The binder covered a largely hydrophobic patch of helical surface on the target, a DUF7793 domain-containing protein, along with a neighbouring polar loop and several lysines around the rim.

Target sequence: MDKEKIVTGNIVNYLSRLDDIVEISDNEDWDQPNTLDAAKQDTLLFKKLVEGQRSKGVFIKVGDKHLSKELIHYYQTVEFGEVARALLINSFGSRIMGNLYLKLFGGKPNEAGRVVPIKLFTKKKEAIKWLLQEVKRAKQ

Starting binder, an 88-residue minibinder: NDDDDDDDVKERKRQLYNLLRTLIELAEYVKEEEKKAEDGGDDEETKRLKSAIKLLKAEVKELKKKVKKFNSKELEKAIKELVKILKQ

Structure prediction before any mutation:
Amino acid sequence: MDKEKIVTGNIVNYLSRLDDIVEISDNEDWDQPNTLDAAKQDTLLFKKLVEGQRSKGVFIKVGDKHLSKELIHYYQTVEFGEVARALLINSFGSRIMGNLYLKLFGGKPNEAGRVVPIKLFTKKKEAIKWLLQEVKRAKQ
Amino acid sequence: NDDDDDDDVKERKRQLYNLLRTLIELAEYVKEEEKKAEDGGDDEETKRLKSAIKLLKAEVKELKKKVKKFNSKELEKAIKELVKILKQ
Repeated sequence: MDKEKIVTGNIVNYLSRLDDIVEISDNEDWDQPNTLDAAKQDTLLFKKLVEGQRSKGVFIKVGDKHLSKELIHYYQTVEFGEVARALLINSFGSRIMGNLYLKLFGGKPNEAGRVVPIKLFTKKKEAIKWLLQEVKRAKQ
Repeated sequence: NDDDDDDDVKERKRQLYNLLRTLIELAEYVKEEEKKAEDGGDDEETKRLKSAIKLLKAEVKELKKKVKKFNSKELEKAIKELVKILKQ
């Protein structure tokens, strides 16, 4: 029987769901600086996790960890290959960060020239519903 | 004294401090990119970056309210730093 897969990264953890969604959340056990190298290793882990699979929807639980200028720039430009990105904003801090993220990166092409659809949600169920619609569209 | 705070208050202070430190970095990033976009004549990028600064300025009012509730020197220093960057 297939199982959901958990990959522990440096800065983030990944949960690969059975329904073509990857959930991203902060690694609460990570107590090292959030360096660019740590983020690049996490990106490689994501790419290995989804290698050979159809396009995925990405669900991000917006965290409360510090992000440097360098890391913000990196996340703005890196190509993950996902079809859509949903951000959960369920706290005061995550609402501010989510709105700024959308303002800065929404509609902007990444390093691969792609514009990934990005939406903010206050409820996980609605985020998952939207992501599944985008995944279905991409499979056509 | 901050050391006398209970665990819940300490955690909320930590979360707000992390948010403020990240917003400081973001504000510095946006200001740097705005100057580059203006110097390069990229009007659309300039508008987007100015809009992000405006959004940050609008959030400062609520951030100040939250900071005041904790009576913390570290939080007050962080919010003052953020305001300084946004006014430049």

Target residues I72, F92, I96, M97, L100 and L104 made up the patch, and the loop ran from target D64 to S68, just ahead of K69. The binder's first helix lay along both loop and patch, while its second reached from target K108 to F92. All structures and binding outcomes here came from a predictive model, not from measurement.

Each step mutated the reference, meaning the best design up to that point. Residues belong to the binder unless marked as the target's.

## Step 1: R14Y, E28F, E62W

I'd call R14Y, E28F and E62W a losing combination for predicted binding. On the first helix, R14 and E28 had formed salt bridges with target D64 and K69, and neither aromatic replacement found a lasting partner. On the second, W62 lay against target F92 as the glutamate had. Giving up charge pairs for no new contact probably explained the loss.

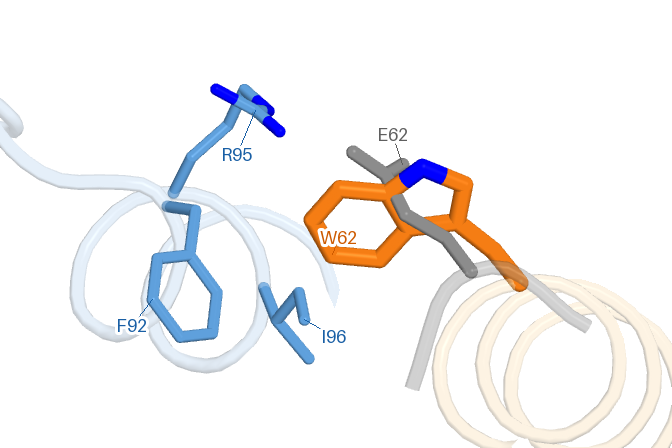
E62W beside target F92, R95 and I96, with the old side chain in gray, the new one in orange and target residues in blue. Each close-up shows one of several predicted models, with close polar atoms joined by dashes; the text counts only contacts that most of the models share.

## Step 2: E25I, Y29L, L56V

E25I, Y29L and L56V together seemed to diminish predicted affinity sharply. On the first helix, E25 had hydrogen-bonded to the backbone of target K69, and Y29 to target Q76. Aliphatic side chains could make neither bond, and L29 also left target I72 and H73. V56, on the second helix, still touched target L100, so the first-helix mutations looked the likelier cause.

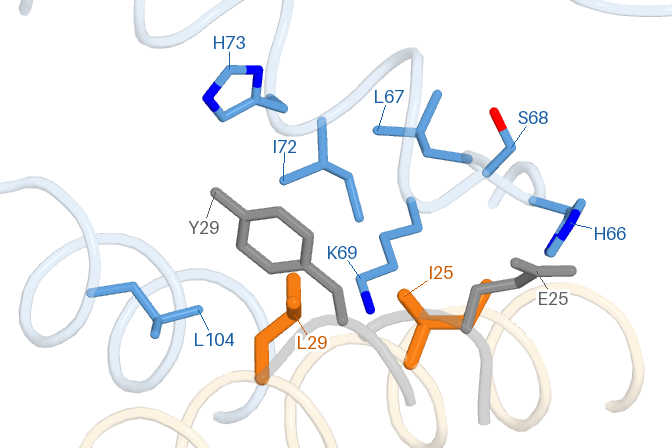
E25I and Y29L with target H66, S68, K69, I72, H73 and L104.

## Step 3: R14E, L26M, L56K

Judged against the reference, R14E, L26M and L56K conferred much weaker predicted binding. The binder could not be placed reliably, leaving no new contacts to interpret. Plausibly, E14 repelled target D64, the arginine's former partner, and K56 brought a charge against hydrophobic target L100. The effect of M26, in the middle of the interface, could not be separated out.

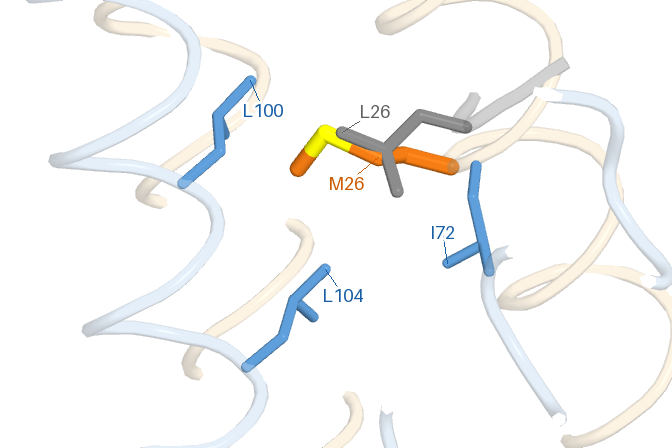
L26M, laid onto the reference's pose, with target I72, L100 and L104.

## Step 4: E59Y

The binder was changed by E59Y, and what followed was an enhancement of predicted binding. On the second helix, E59 had touched only target I96. The tyrosine kept that contact, extended to target N99 and L100, and hydrogen-bonded to the asparagine. A ring tipped with a hydroxyl apparently suited this meeting of hydrophobic and polar surface. This design became the reference.

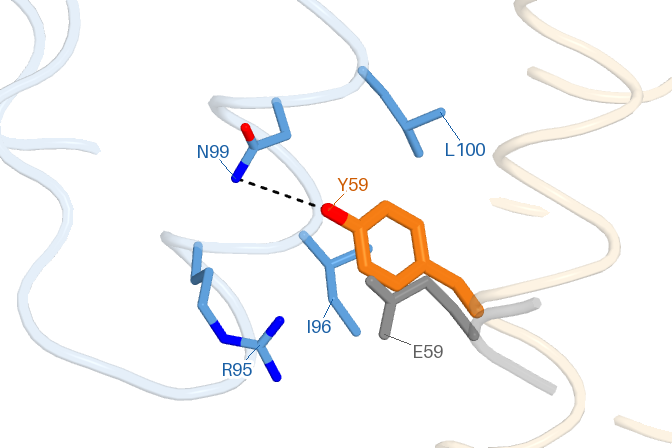
E59Y with target R95, I96, N99 and L100.

## Step 5: E25Y, S51Q, L56I

E25Y, S51Q and L56I were tried; binding dropped, per the model. Y25 lay against target H66 and S68 but lacked the glutamate's hydrogen bond to the backbone of target K69, a possible reason for the drop. Q51 and I56 preserved the earlier contacts with target K103 and L100, respectively, although Y59 sat less snugly against target N99.

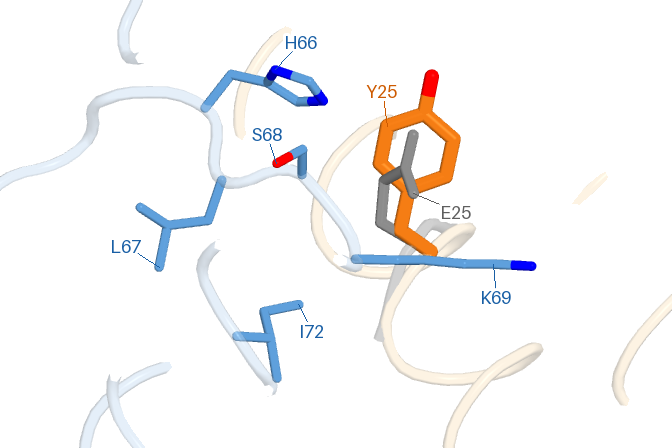
E25Y with target H66, L67, S68, K69 and I72.

## Step 6: L56V

I'd call L56V neutral for predicted binding, and it was not kept. The shorter side chain still reached target L100, and looser packing of Y59 against target N99 and L100 carried no evident cost. This supported the idea that V56 had not driven the loss in step 2, though the reference had changed since then.

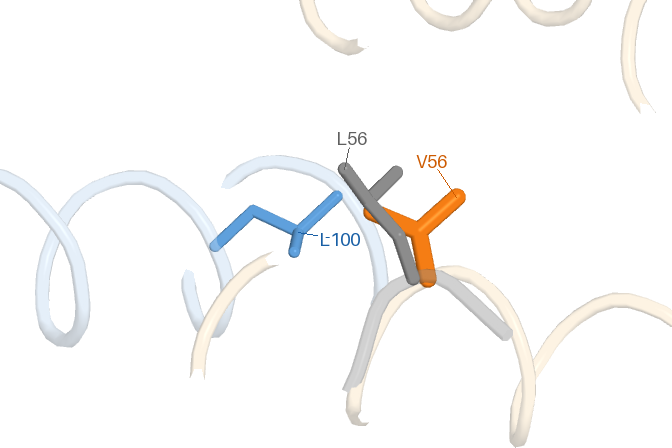
L56V beside target L100.

## Step 7: L19F, V30L, Y59F

L19F, V30L and Y59F appeared to reduce modelled affinity greatly. On the first helix, F19 traded target F92 for I96, and L30 stayed on target L104 while L26 lost touch with it. F59 had no hydroxyl to bond with target N99 and no longer met target L100. Crowding on the first helix and the missing bond could each have contributed.

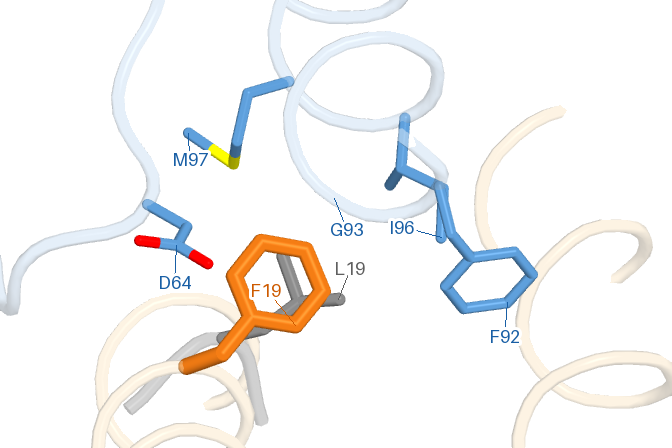
L19F with target F92, G93, I96 and M97.

## Step 8: Y29F, E62V, L63Y

Compared with the reference, Y29F, E62V and L63Y gave far poorer predicted binding. F29 reached target F105 but lost target I72 and the hydrogen bond to target Q76. V62 gave up both the packing against target F92 and a salt bridge with target R95, while Y63 kept the leucine's partners. The lost polar interactions were a reasonable explanation, but no mutation was isolated.

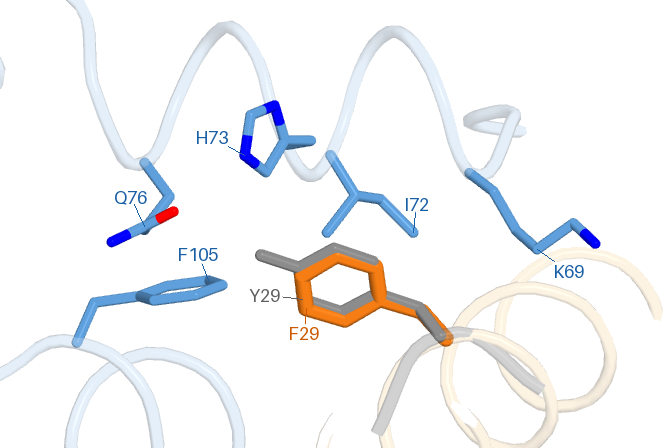
Y29F with target K69, I72, H73, Q76 and F105.

## Step 9: T22S

The first helix received T22S, with no net effect on computed binding. Serine retained the hydrogen bond to the backbone of target L67, though it no longer packed against that residue. It also stayed on target M97, where L23 joined it. The hydroxyl seemed to matter more than the methyl group, and the reference kept T22.

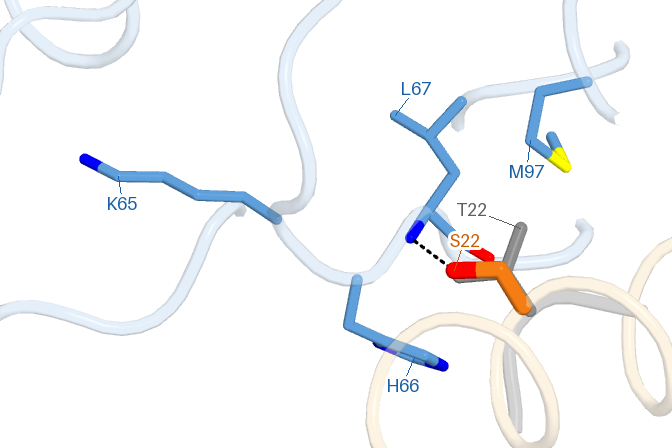
T22S with target K65, H66, L67 and M97.

## Step 10: R21K

R21K was tried; modelled binding held steady. Lysine rested against H66 in the target's loop just as arginine had, suggesting that either long, positively charged side chain could serve at this first-helix position. The mutation was not carried forward.

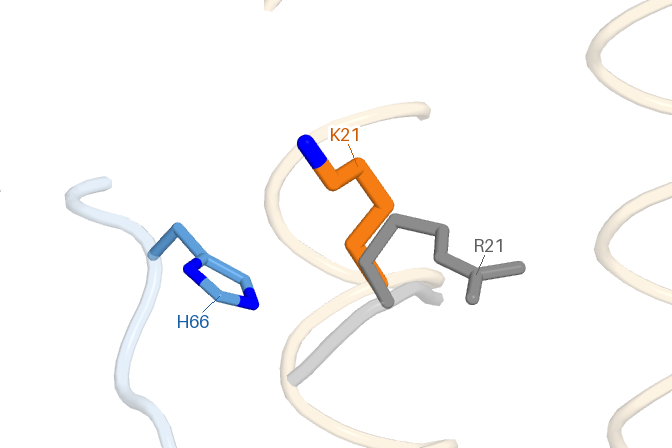
R21K beside target H66.

## Step 11: L19F, T22V, E32M

I'd count L19F, T22V and E32M as a heavy loss for predicted binding. Valine resembled threonine in shape but could not hydrogen-bond to the backbone of target L67. M32, farther along the first helix, gave up the salt bridge with target K69, and F19 again shifted from target F92 to I96. The contrast with S22 hinted at the hydroxyl's value, without clearing the other mutations.

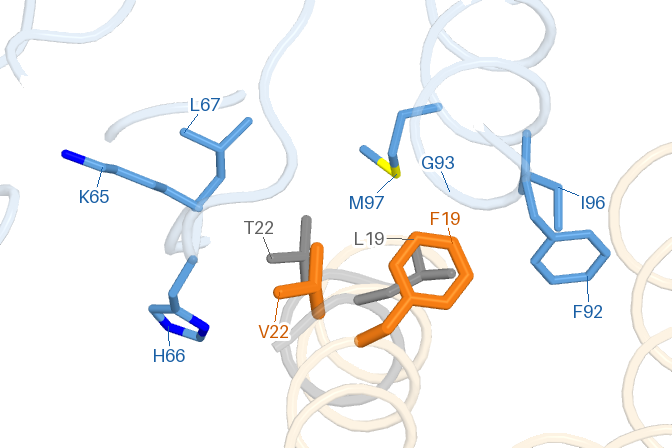
T22V and L19F with target H66, L67, F92, G93, I96 and M97.

## Step 12: L26V

L26V seemed to leave predicted affinity intact. Leucine had nestled among target I72, L100 and L104, whereas valine only grazed target I72, M97 and L104. The contacts did not explain why the thinner packing was tolerated. The reference was unchanged.

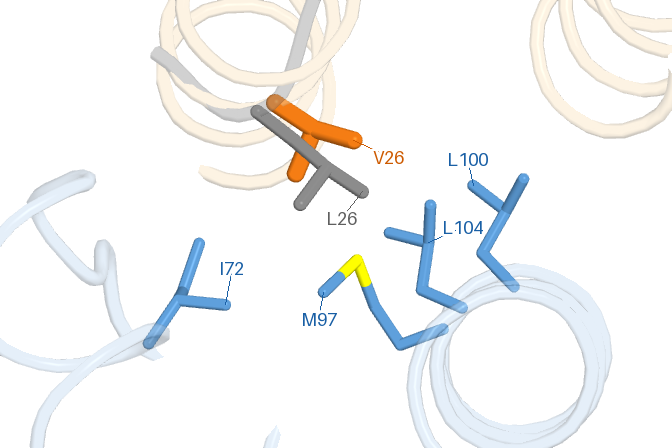
L26V with target I72, M97, L100 and L104.

## Step 13: E25Q, E32L, L63N

Judged against the reference, E25Q, E32L and L63N conferred greatly diminished binding in the model. Q25 hydrogen-bonded to target H66 instead of the backbone of target K69, and L32 could not pair with that lysine's charge. Polar N63 withdrew from target F92 and I96. T22 also lost its bond to target L67, so the damage was probably spread across both helices.

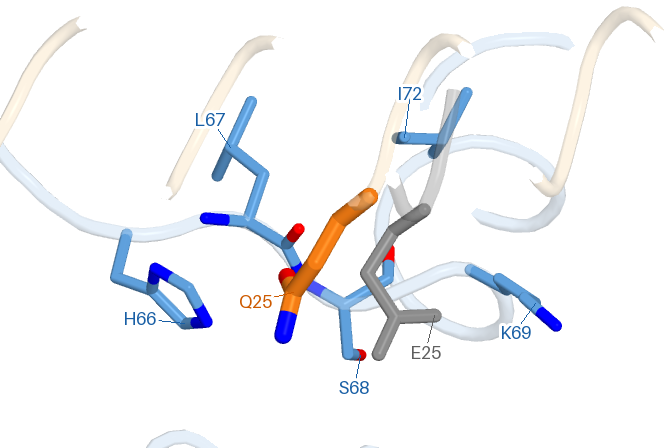
E25Q with target H66, L67, S68 and K69.

## Step 14: T22Y, E32T, Y59T

The binder was changed by T22Y, E32T and Y59T, and a severe impairment of predicted binding followed. Y22 spread onto target H66 and I72 but lost the backbone bond to target L67. T32 dropped the salt bridge with target K69, and T59 reached only target I96, undoing the contacts gained in step 4. Wider packing at position 22 apparently could not offset these losses.

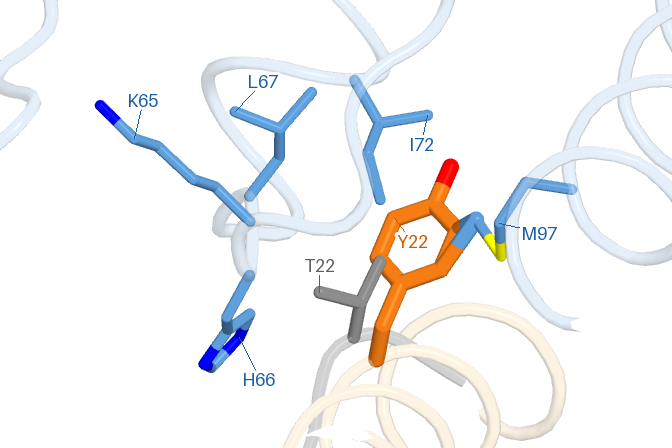
T22Y with target H66, L67, I72 and M97.

## Step 15: E25K, Y29R, E32D

E25K, Y29R and E32D were tried; binding fell steeply, per the model. K25 lost the backbone bond to target K69, and D32, still acidic but shorter, made no steady salt bridge. R29 hydrogen-bonded to target H73 and Q76 but left target I72. Adding positive charge around target K69 while removing its partners was a likely cause.

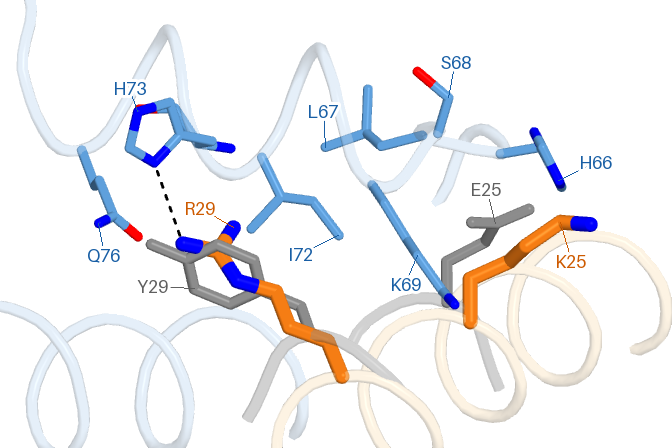
Y29R and E25K with target H66, K69, I72, H73 and Q76.

## Step 16: Q15A, L26F, K66E

I'd call Q15A, L26F and K66E a winning set for predicted binding, and all three entered the reference. A15 still touched target D64, without the glutamine's hydrogen bond. F26 kept target I72, L100 and L104, and E66 on the second helix stayed against target F92. These similar contacts did not explain the gain. The ring may have filled the patch better, alanine may have steadied the helix, or glutamate may have suited the lysine-rich site.

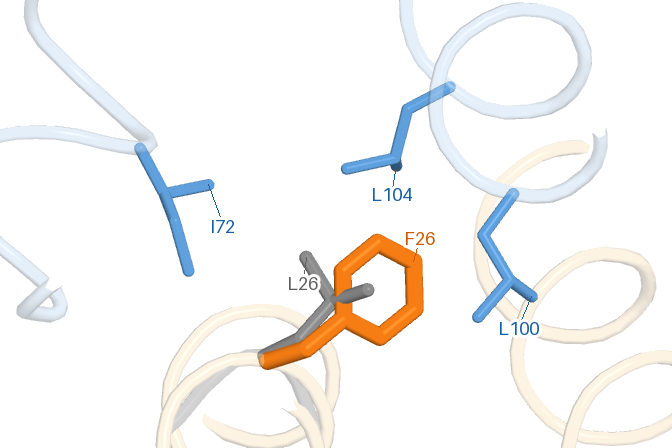
L26F with target I72, L100 and L104.

## Step 17: E25Q, A52D, E66Q

E25Q, A52D and E66Q seemed to cut expected affinity drastically. This time Q25 kept the backbone bond to target K69, and Q66 remained on target F92. On the second helix, A52 had only brushed the surface, whereas D52 pressed against target K103 and L104. Y29 also came away from target I72 and H73. A carboxylate against the hydrophobic patch may have been costly, as may the removal of charge at positions 25 and 66.

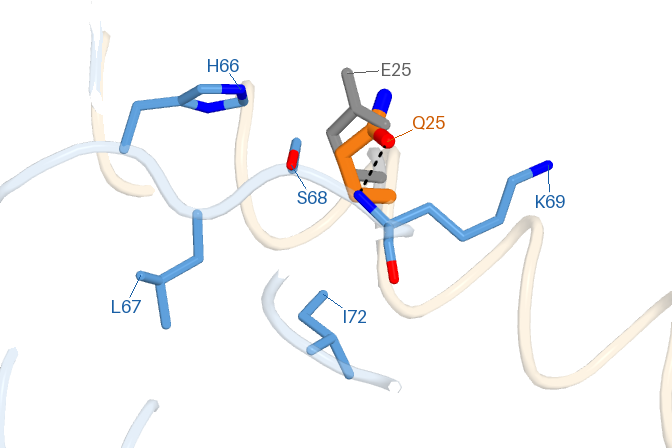
E25Q with target H66, S68, K69 and I72.

## Step 18: T22S

Set against the updated reference, T22S conferred no appreciable change in predicted binding and was not kept. As in step 9, serine held the backbone bond to target L67, and L23 gained contact with target M97. A small hydroxyl-bearing side chain again appeared sufficient.

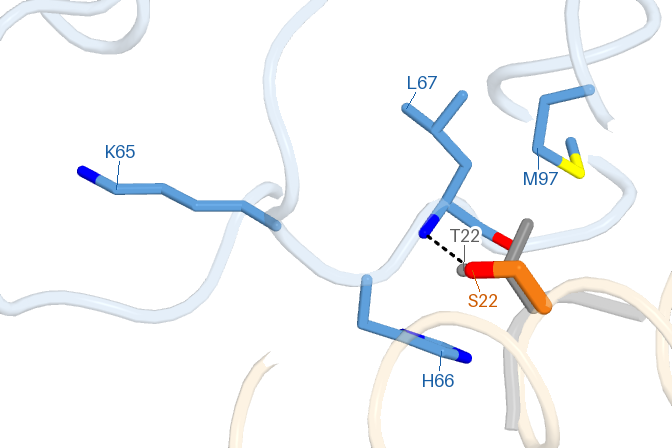
T22S beside target K65, H66, L67 and M97.

## The final design and what the target favored

The best design carried Q15A, L26F, E59Y and K66E. It was predicted to bind better than the starting binder, and its interface was modelled with confidence.

Final sequence: NDDDDDDDVKERKRALYNLLRTLIEFAEYVKEEEKKAEDGGDDEETKRLKSAIKLLKAYVKELKKEVKKFNSKELEKAIKELVKILKQ

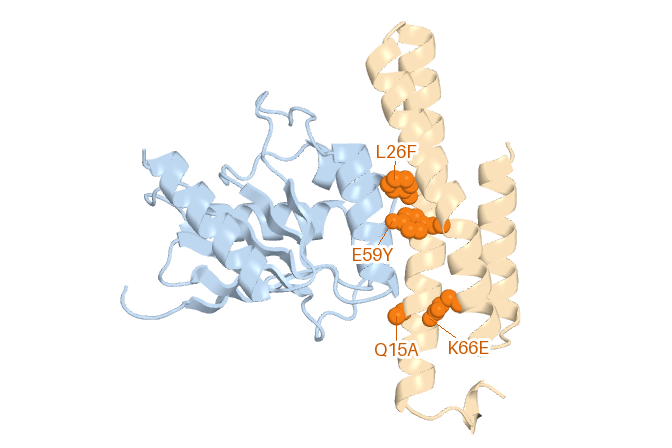
The whole final complex, with the target in pale blue, the binder in pale orange and the side chains that differ from the start as orange spheres.

The predictions favored a hydrophobic centre, with L19, L23, F26, V30, L55, L56 and L63 covering the patch from target F92 to L104. Valine was tolerated at 26 or 56, and F26 shared its credit with A15 and E66. The only gain traced to a single mutation came from tyrosine at 59, which covered target I96 and L100 while hydrogen-bonding to target N99.

Around that centre, the predictions favored well-placed polar groups: threonine or serine at 22 for the backbone of target L67, tyrosine at 29 for target H73 and Q76, glutamates at 25, 28 and 32 around target K69, and glutamate at 62 for target R95. Arginine and lysine served about equally at 21.

Designs were predicted to bind worse when they stripped away those polar partners, added positive charge near target K69, placed phenylalanine at 19, or put charged or polar side chains at 52, 56 or 63. Those mutations were only tried in combinations, so the case for avoiding any one of them remained an inference.